# Design review: a minibinder for a Flavobacterium cyclic nucleotide-binding domain-containing protein

The starting design is a 63-residue minibinder that lays an N-terminal loop and two helices against a cyclic nucleotide-binding domain-containing protein from Flavobacterium.

Target sequence: MNIIKKVLTSGSFFANKDLPLLEQLANFLFVKKIKKKDILLKEGQINSKIYYVQKGLLRVYRIHEGKEINTWFVKEGEFITSVPSFYYETPSSEYIEAIEECEVLEIKKTTYNMMLKNNLKLALFVIDQLYVNLCEYHDQCQSLRFLTAEKKYEFLKTKKP

Starting binder: MIFFLNFDKKTLKAWLEHVKFLVGIAEEKIRNPGEYGISKEDLEAIRDILKELAEIIRRRLKQ

The loop makes backbone hydrogen bonds with the target strand at Thr71 and Phe73. Helix 1 runs from target Pro84 toward Lys117, and helix 2 covers target Ile127, Tyr131 and Leu134. All structures and binding effects here are computed, not measured. Each step mutates the parent, meaning the best binder so far.

## Step 1: Tyr2 and Ile36

Tyrosine goes in place of Ile2, which touches target Trp72 and Asn133, and isoleucine in place of Tyr36, which meets target Leu120 from the loop between the helices. Predicted binding is weaker. No reliable pose emerges to explain why.

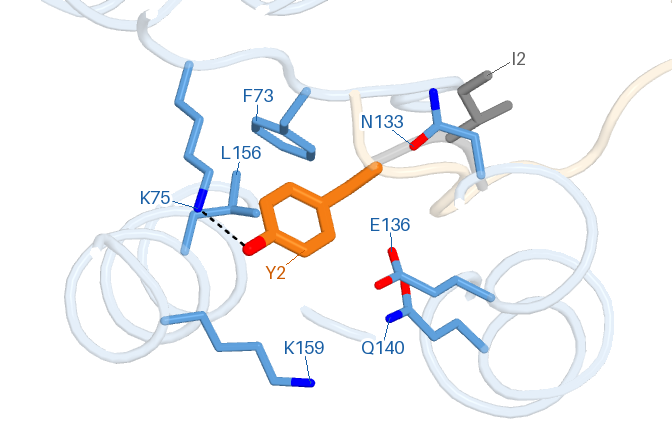
Tyrosine (orange) in place of Ile2 (gray), with target Phe73, Asn133 and Glu136 (blue). These views use one predicted model apiece and draw its polar contacts as dashes; a bond that most other predictions lack is treated as absent in the text.

## Step 2: Phe2 and Trp11

This step puts phenylalanine in place of Ile2, beside target Trp72, and tryptophan in place of Thr11, a helix 1 contact with target Pro84. Predicted affinity is lower. The placement is uncertain, so crowding by the larger rings is only a guess.

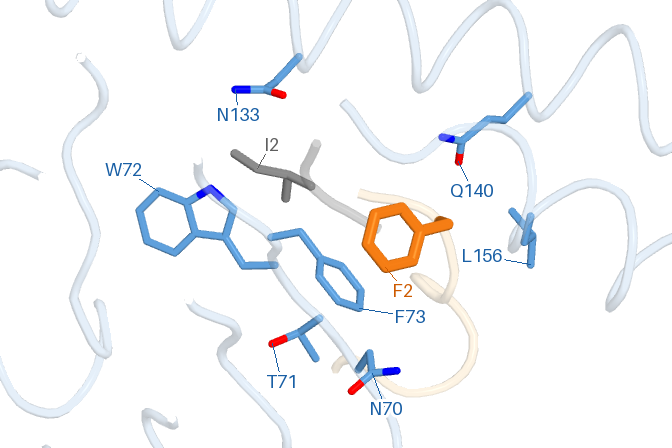
Phenylalanine in place of Ile2, overlaid on the parent's pose near target Trp72 and Asn133.

## Step 3: Gln1 and Asn2

Glutamine stands in place of Met1, whose backbone bonds to target Phe73, and asparagine in place of Ile2, against target Trp72. The pair is predicted to diminish binding. Losing nonpolar surface may matter, but there is no dependable structure to check.

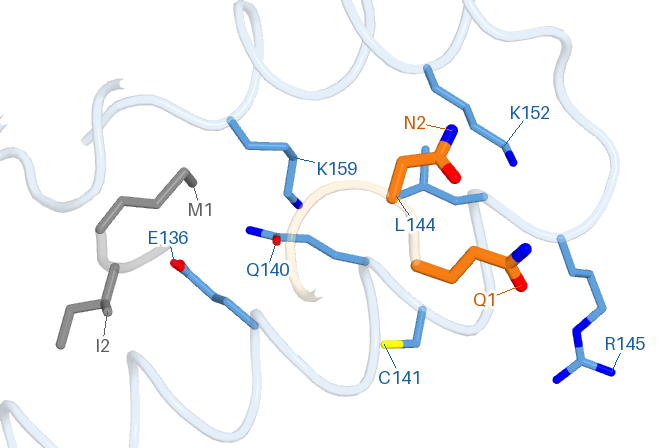
Glutamine and asparagine in place of Met1 and Ile2, overlaid on the parent's pose near target Glu136 and Gln140.

## Step 4: Gln3

The sole mutation is glutamine in place of Phe3, a loop residue lying on target Asn70, Thr71 and Phe73. It is predicted to be harmful. Its contacts are unresolved, though the ring plausibly helps hold this parent against the strand.

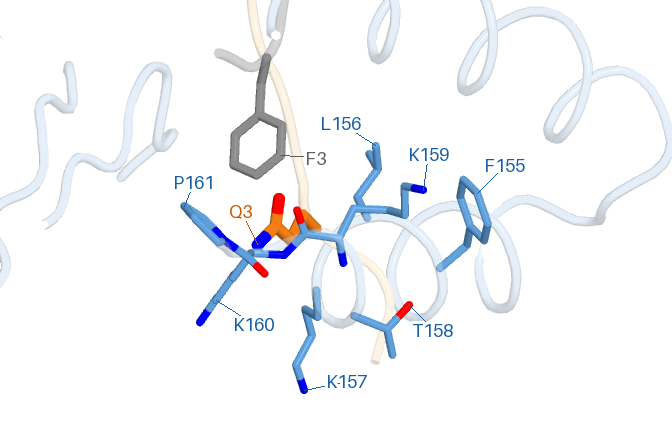
Glutamine in place of Phe3, overlaid on the parent's pose near target Leu156 and Lys159.

## Step 5: Ile11

Isoleucine goes in place of Thr11, next to target Pro84. Predicted binding is weaker, with no settled pose. Both replacements tried here add bulk and remove a hydroxyl, so a small polar residue may fit better.

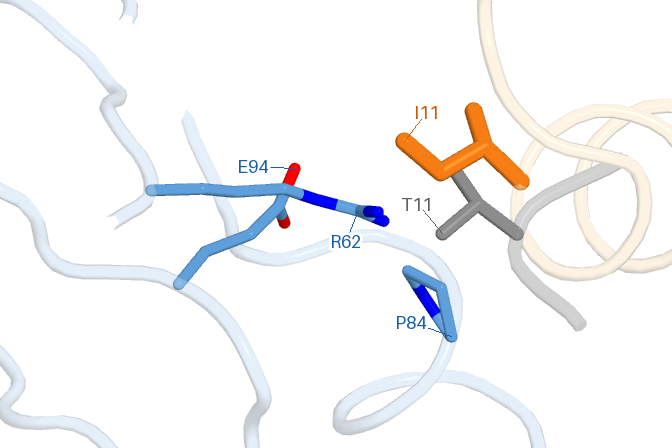
Isoleucine in place of Thr11, with target Arg62, Pro84 and Glu94.

## Step 6: Tyr4 and Val38

The loops receive tyrosine in place of Phe4, which rests on target Tyr137, and valine in place of Ile38, which sits among target Val7, Phe13, Leu120 and Leu124. Predicted affinity is lower. Valine may underfill that hydrophobic patch, but the geometry is uncertain and neither mutation is tested alone.

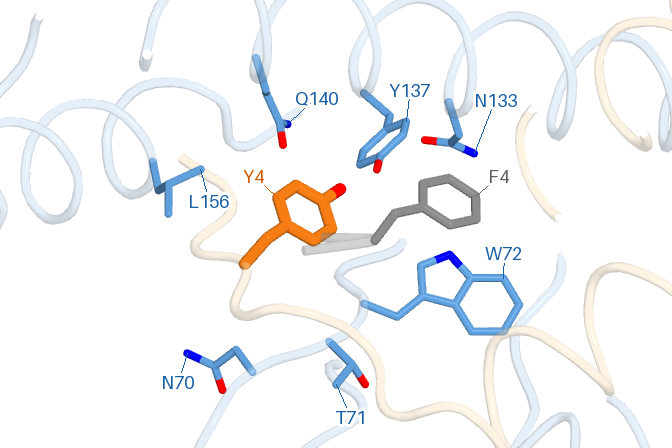
Tyrosine in place of Phe4, overlaid on the parent's pose near target Trp72 and Tyr137.

## Step 7: Val53

Helix 2 takes valine in place of Leu53, which contacts target Tyr131 and Leu134. This is predicted to diminish binding. No trustworthy pose results, although valine's shorter reach and poorer helix propensity are possible causes.

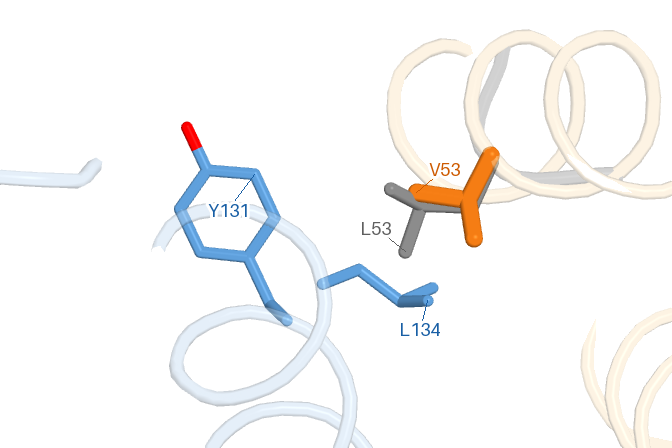
Valine in place of Leu53, overlaid on the parent's pose near target Tyr131 and Leu134.

## Step 8: Ser14

Serine goes in place of Ala14, where helix 1 nestles against target Val83, Pro84 and Tyr88. The mutation is predicted to be harmful. Its placement is unclear, but a hydroxyl could be costly to bury in such nonpolar surroundings.

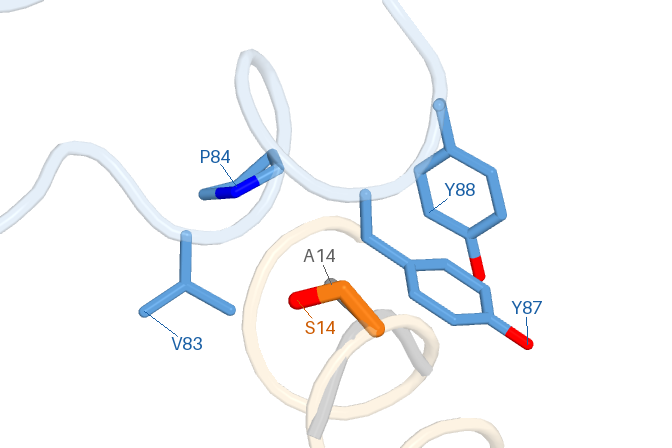
Serine in place of Ala14, with target Val83, Pro84, Tyr87 and Tyr88.

## Step 9: Arg10 and Gln60

Helix 1 gets arginine in place of Lys10, against target Pro84, and helix 2 gets glutamine in place of Arg60, which grazes target Tyr137. Predicted binding is weaker, and the model is too uncertain to supply a reason. The starting design remains the parent.

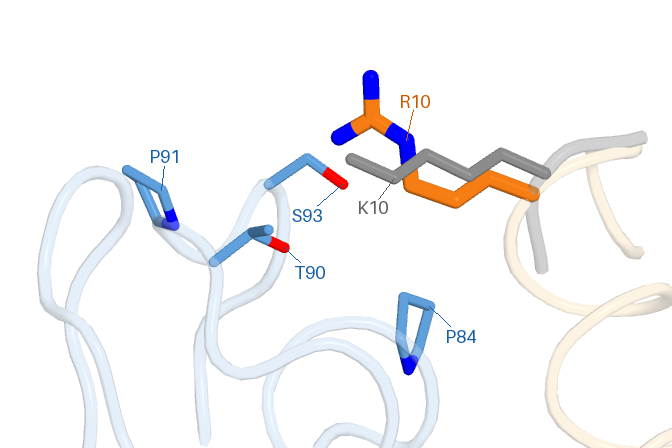
Arginine in place of Lys10, overlaid on the parent's pose near target Pro84 and Thr90.

## Step 10: Gln3 and Leu15

Glutamine in place of Phe3, on the target strand, now accompanies leucine in place of Trp15, a helix 1 residue touching target Trp72, Val83 and Leu130. Predicted binding is stronger, and both mutations carry forward.

Gln3 makes no lasting contact, Leu15 keeps only target Val83, and binder Leu5 gains target Asn133. Because Gln3 alone is unfavorable in step 4, the gain points to Leu15, at least in this pairing. The contacts do not explain it, though a smaller side chain may let the binder seat better.

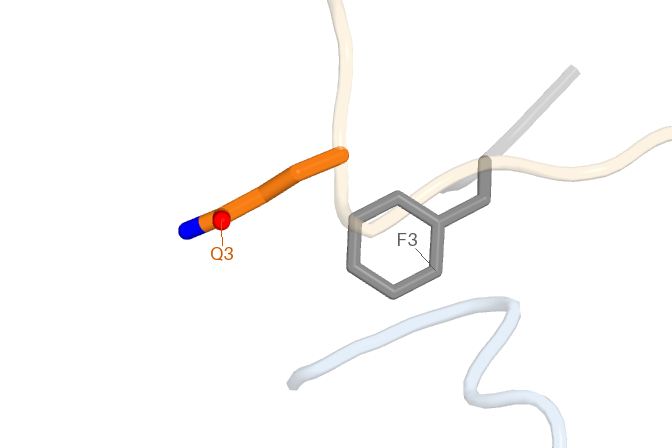
Glutamine in place of Phe3, with the old binder overlaid on the new pose and no target residue near enough to draw.

## Step 11: Tyr5 and Met50

Tyrosine goes in place of Leu5, a loop residue now against target Trp72, Asn133 and Tyr137, and methionine in place of Leu50, a helix 2 contact with target Ile127. Predicted affinity is much higher, making this the new parent.

Tyr5 keeps those neighbors and hydrogen bonds to target Asn133 and Glu136, while its backbone bonds to target Gln140. Binder Asn6 gains backbone pairing with target Thr71, and Met50 stays on target Ile127. A ring with a polar tip seems well suited to this mixed surface, but its contribution cannot be separated from methionine's.

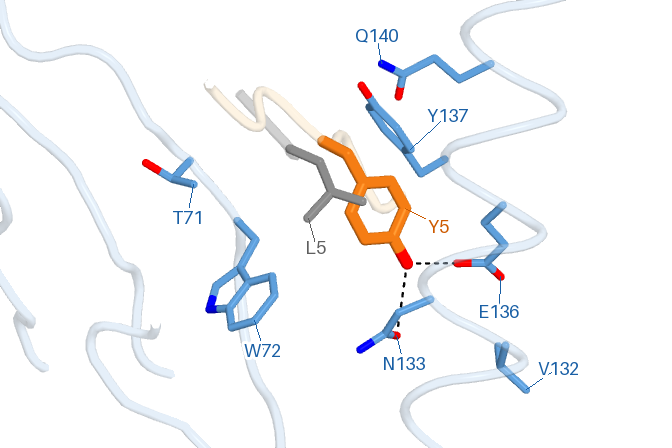
Tyrosine in place of Leu5, with target Trp72, Asn133, Glu136, Tyr137 and Gln140.

## Step 12: Glu10 and Arg17

Helix 1 takes glutamate in place of Lys10, beside target Pro84, and arginine in place of Glu17, beside target Tyr87. Predicted binding is far weaker, so the parent stays. Reversing the charges may upset local electrostatics, but no credible pose supports a specific cause.

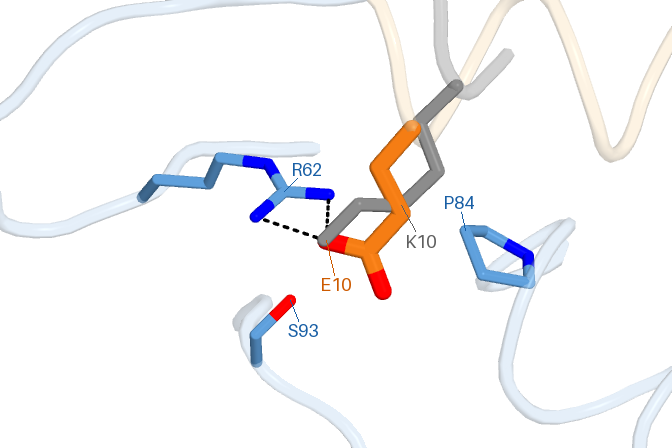
Glutamate in place of Lys10, with target Arg62, Pro84 and Ser93.

## Step 13: Met3

Methionine goes in place of Gln3, which in this parent lies against target Phe73 and hydrogen bonds to its backbone. The mutation is predicted to diminish binding sharply and is dropped. Met3 only brushes target Phe73 and Gln140, and binder Met1 and Ile2 lose packing. Glutamine's amide probably pins the loop in this arrangement, a role it does not show before step 11.

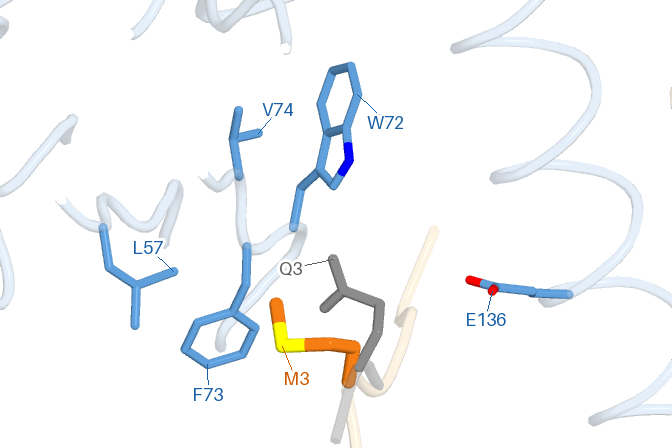
Methionine in place of Gln3, with target Trp72, Phe73 and Val74.

## Step 14: Ile26

Isoleucine stands in place of Ala26, a helix 1 residue with no consistent target contact. It is predicted to boost binding and joins the parent. Ile26 reaches target Ile127, while binder Ile46 loses that contact. The larger side chain likely fills hydrophobic space that alanine leaves open.

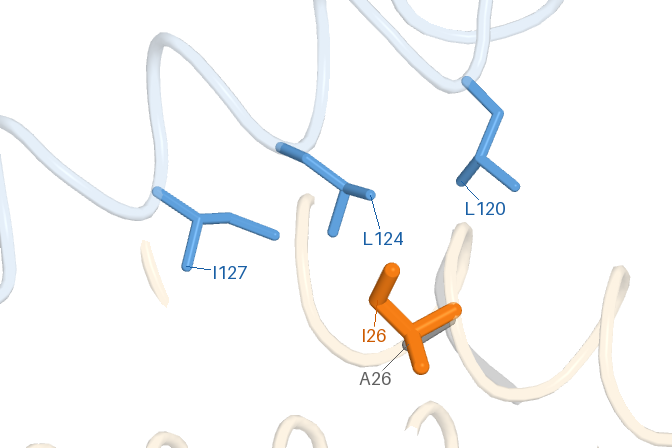
Isoleucine in place of Ala26, with target Leu120, Leu124 and Ile127.

## Step 15: Arg6 and Tyr29

The loop takes arginine in place of Asn6, whose backbone bonds to target Arg62 and Thr71. Helix 1 takes tyrosine in place of Lys29, which touches target Leu120 and bonds to the target's Lys117 backbone. Predicted affinity is about the same, and the parent is kept.

Arg6 trades its hydrogen bonds for contact with target Ile69. Tyr29 adds bonds to the backbone of target Asn119 and Leu120, and binder Asp8 forms a salt bridge with target Arg62. Gains and losses may cancel.

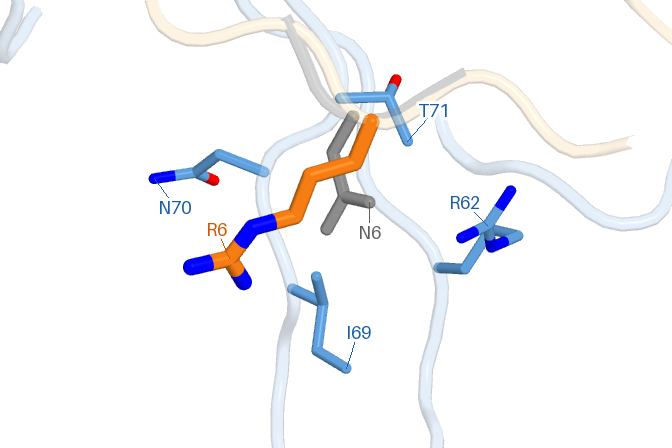
Arginine in place of Asn6, with target Arg62, Ile69, Asn70 and Thr71.

## Step 16: Phe5 and Met12

Phenylalanine goes in place of Tyr5, the hydrogen-bond partner of target Asn133 and Glu136, and methionine in place of Leu12, a helix 1 contact with target Tyr137. The pair is predicted to be harmful and is not kept. Neither new residue holds a stable contact. This suggests that the hydroxyl anchors the ring, though Met12 may share the blame.

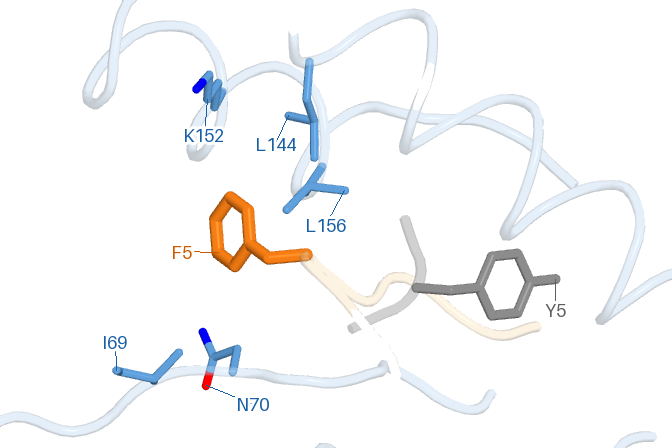
Phenylalanine in place of Tyr5, with the old binder overlaid on the new pose near target Ile69, Asn70 and Leu144.

## The resulting design and what the target favors

The best design comes from step 14 and carries Gln3, Tyr5, Leu15, Ile26 and Met50. Its predicted binding is far stronger than the starting design's, and its interface is modelled with confidence.

Final binder: MIQFYNFDKKTLKALLEHVKFLVGIIEEKIRNPGEYGISKEDLEAIRDIMKELAEIIRRRLKQ

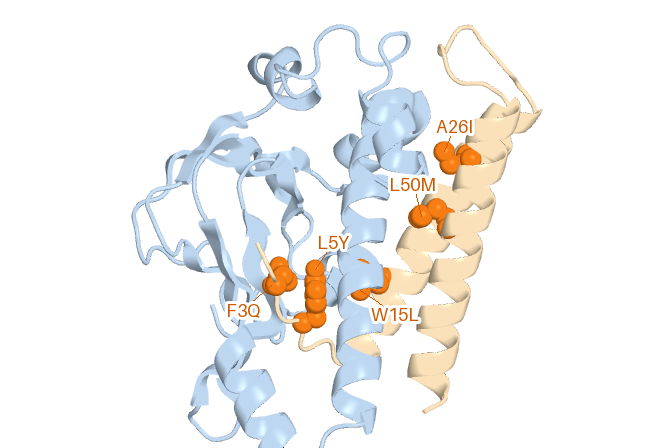
The final complex, with the target pale blue, the binder pale orange and the mutated side chains as orange spheres.

The predictions favor an N-terminal loop held by hydrogen bonds: Gln3 to the backbone of target Phe73, the Asn6 backbone to target Thr71, and Tyr5 to target Asn133 and Glu136, with its ring against target Trp72 and Tyr137. The preference for Gln3 depends on the accompanying mutations.

Along helix 1, they favor small Thr11 and Ala14 near target Pro84, and leucine over tryptophan at position 15. The target's hydrophobic face suits nonpolar side chains with enough reach: Ile26 and Met50 on target Ile127, Ile38 on target Val7 and Phe13, and Leu53 on target Tyr131 and Leu134.

The predictions argue against enlarging binder position 11, making 14 polar, shortening 53 or removing the amide at 3 once it is engaged. On the weaker evidence of paired mutations, they also discourage replacing Ile2, removing the Tyr5 hydroxyl and reversing the charges at 10 and 17.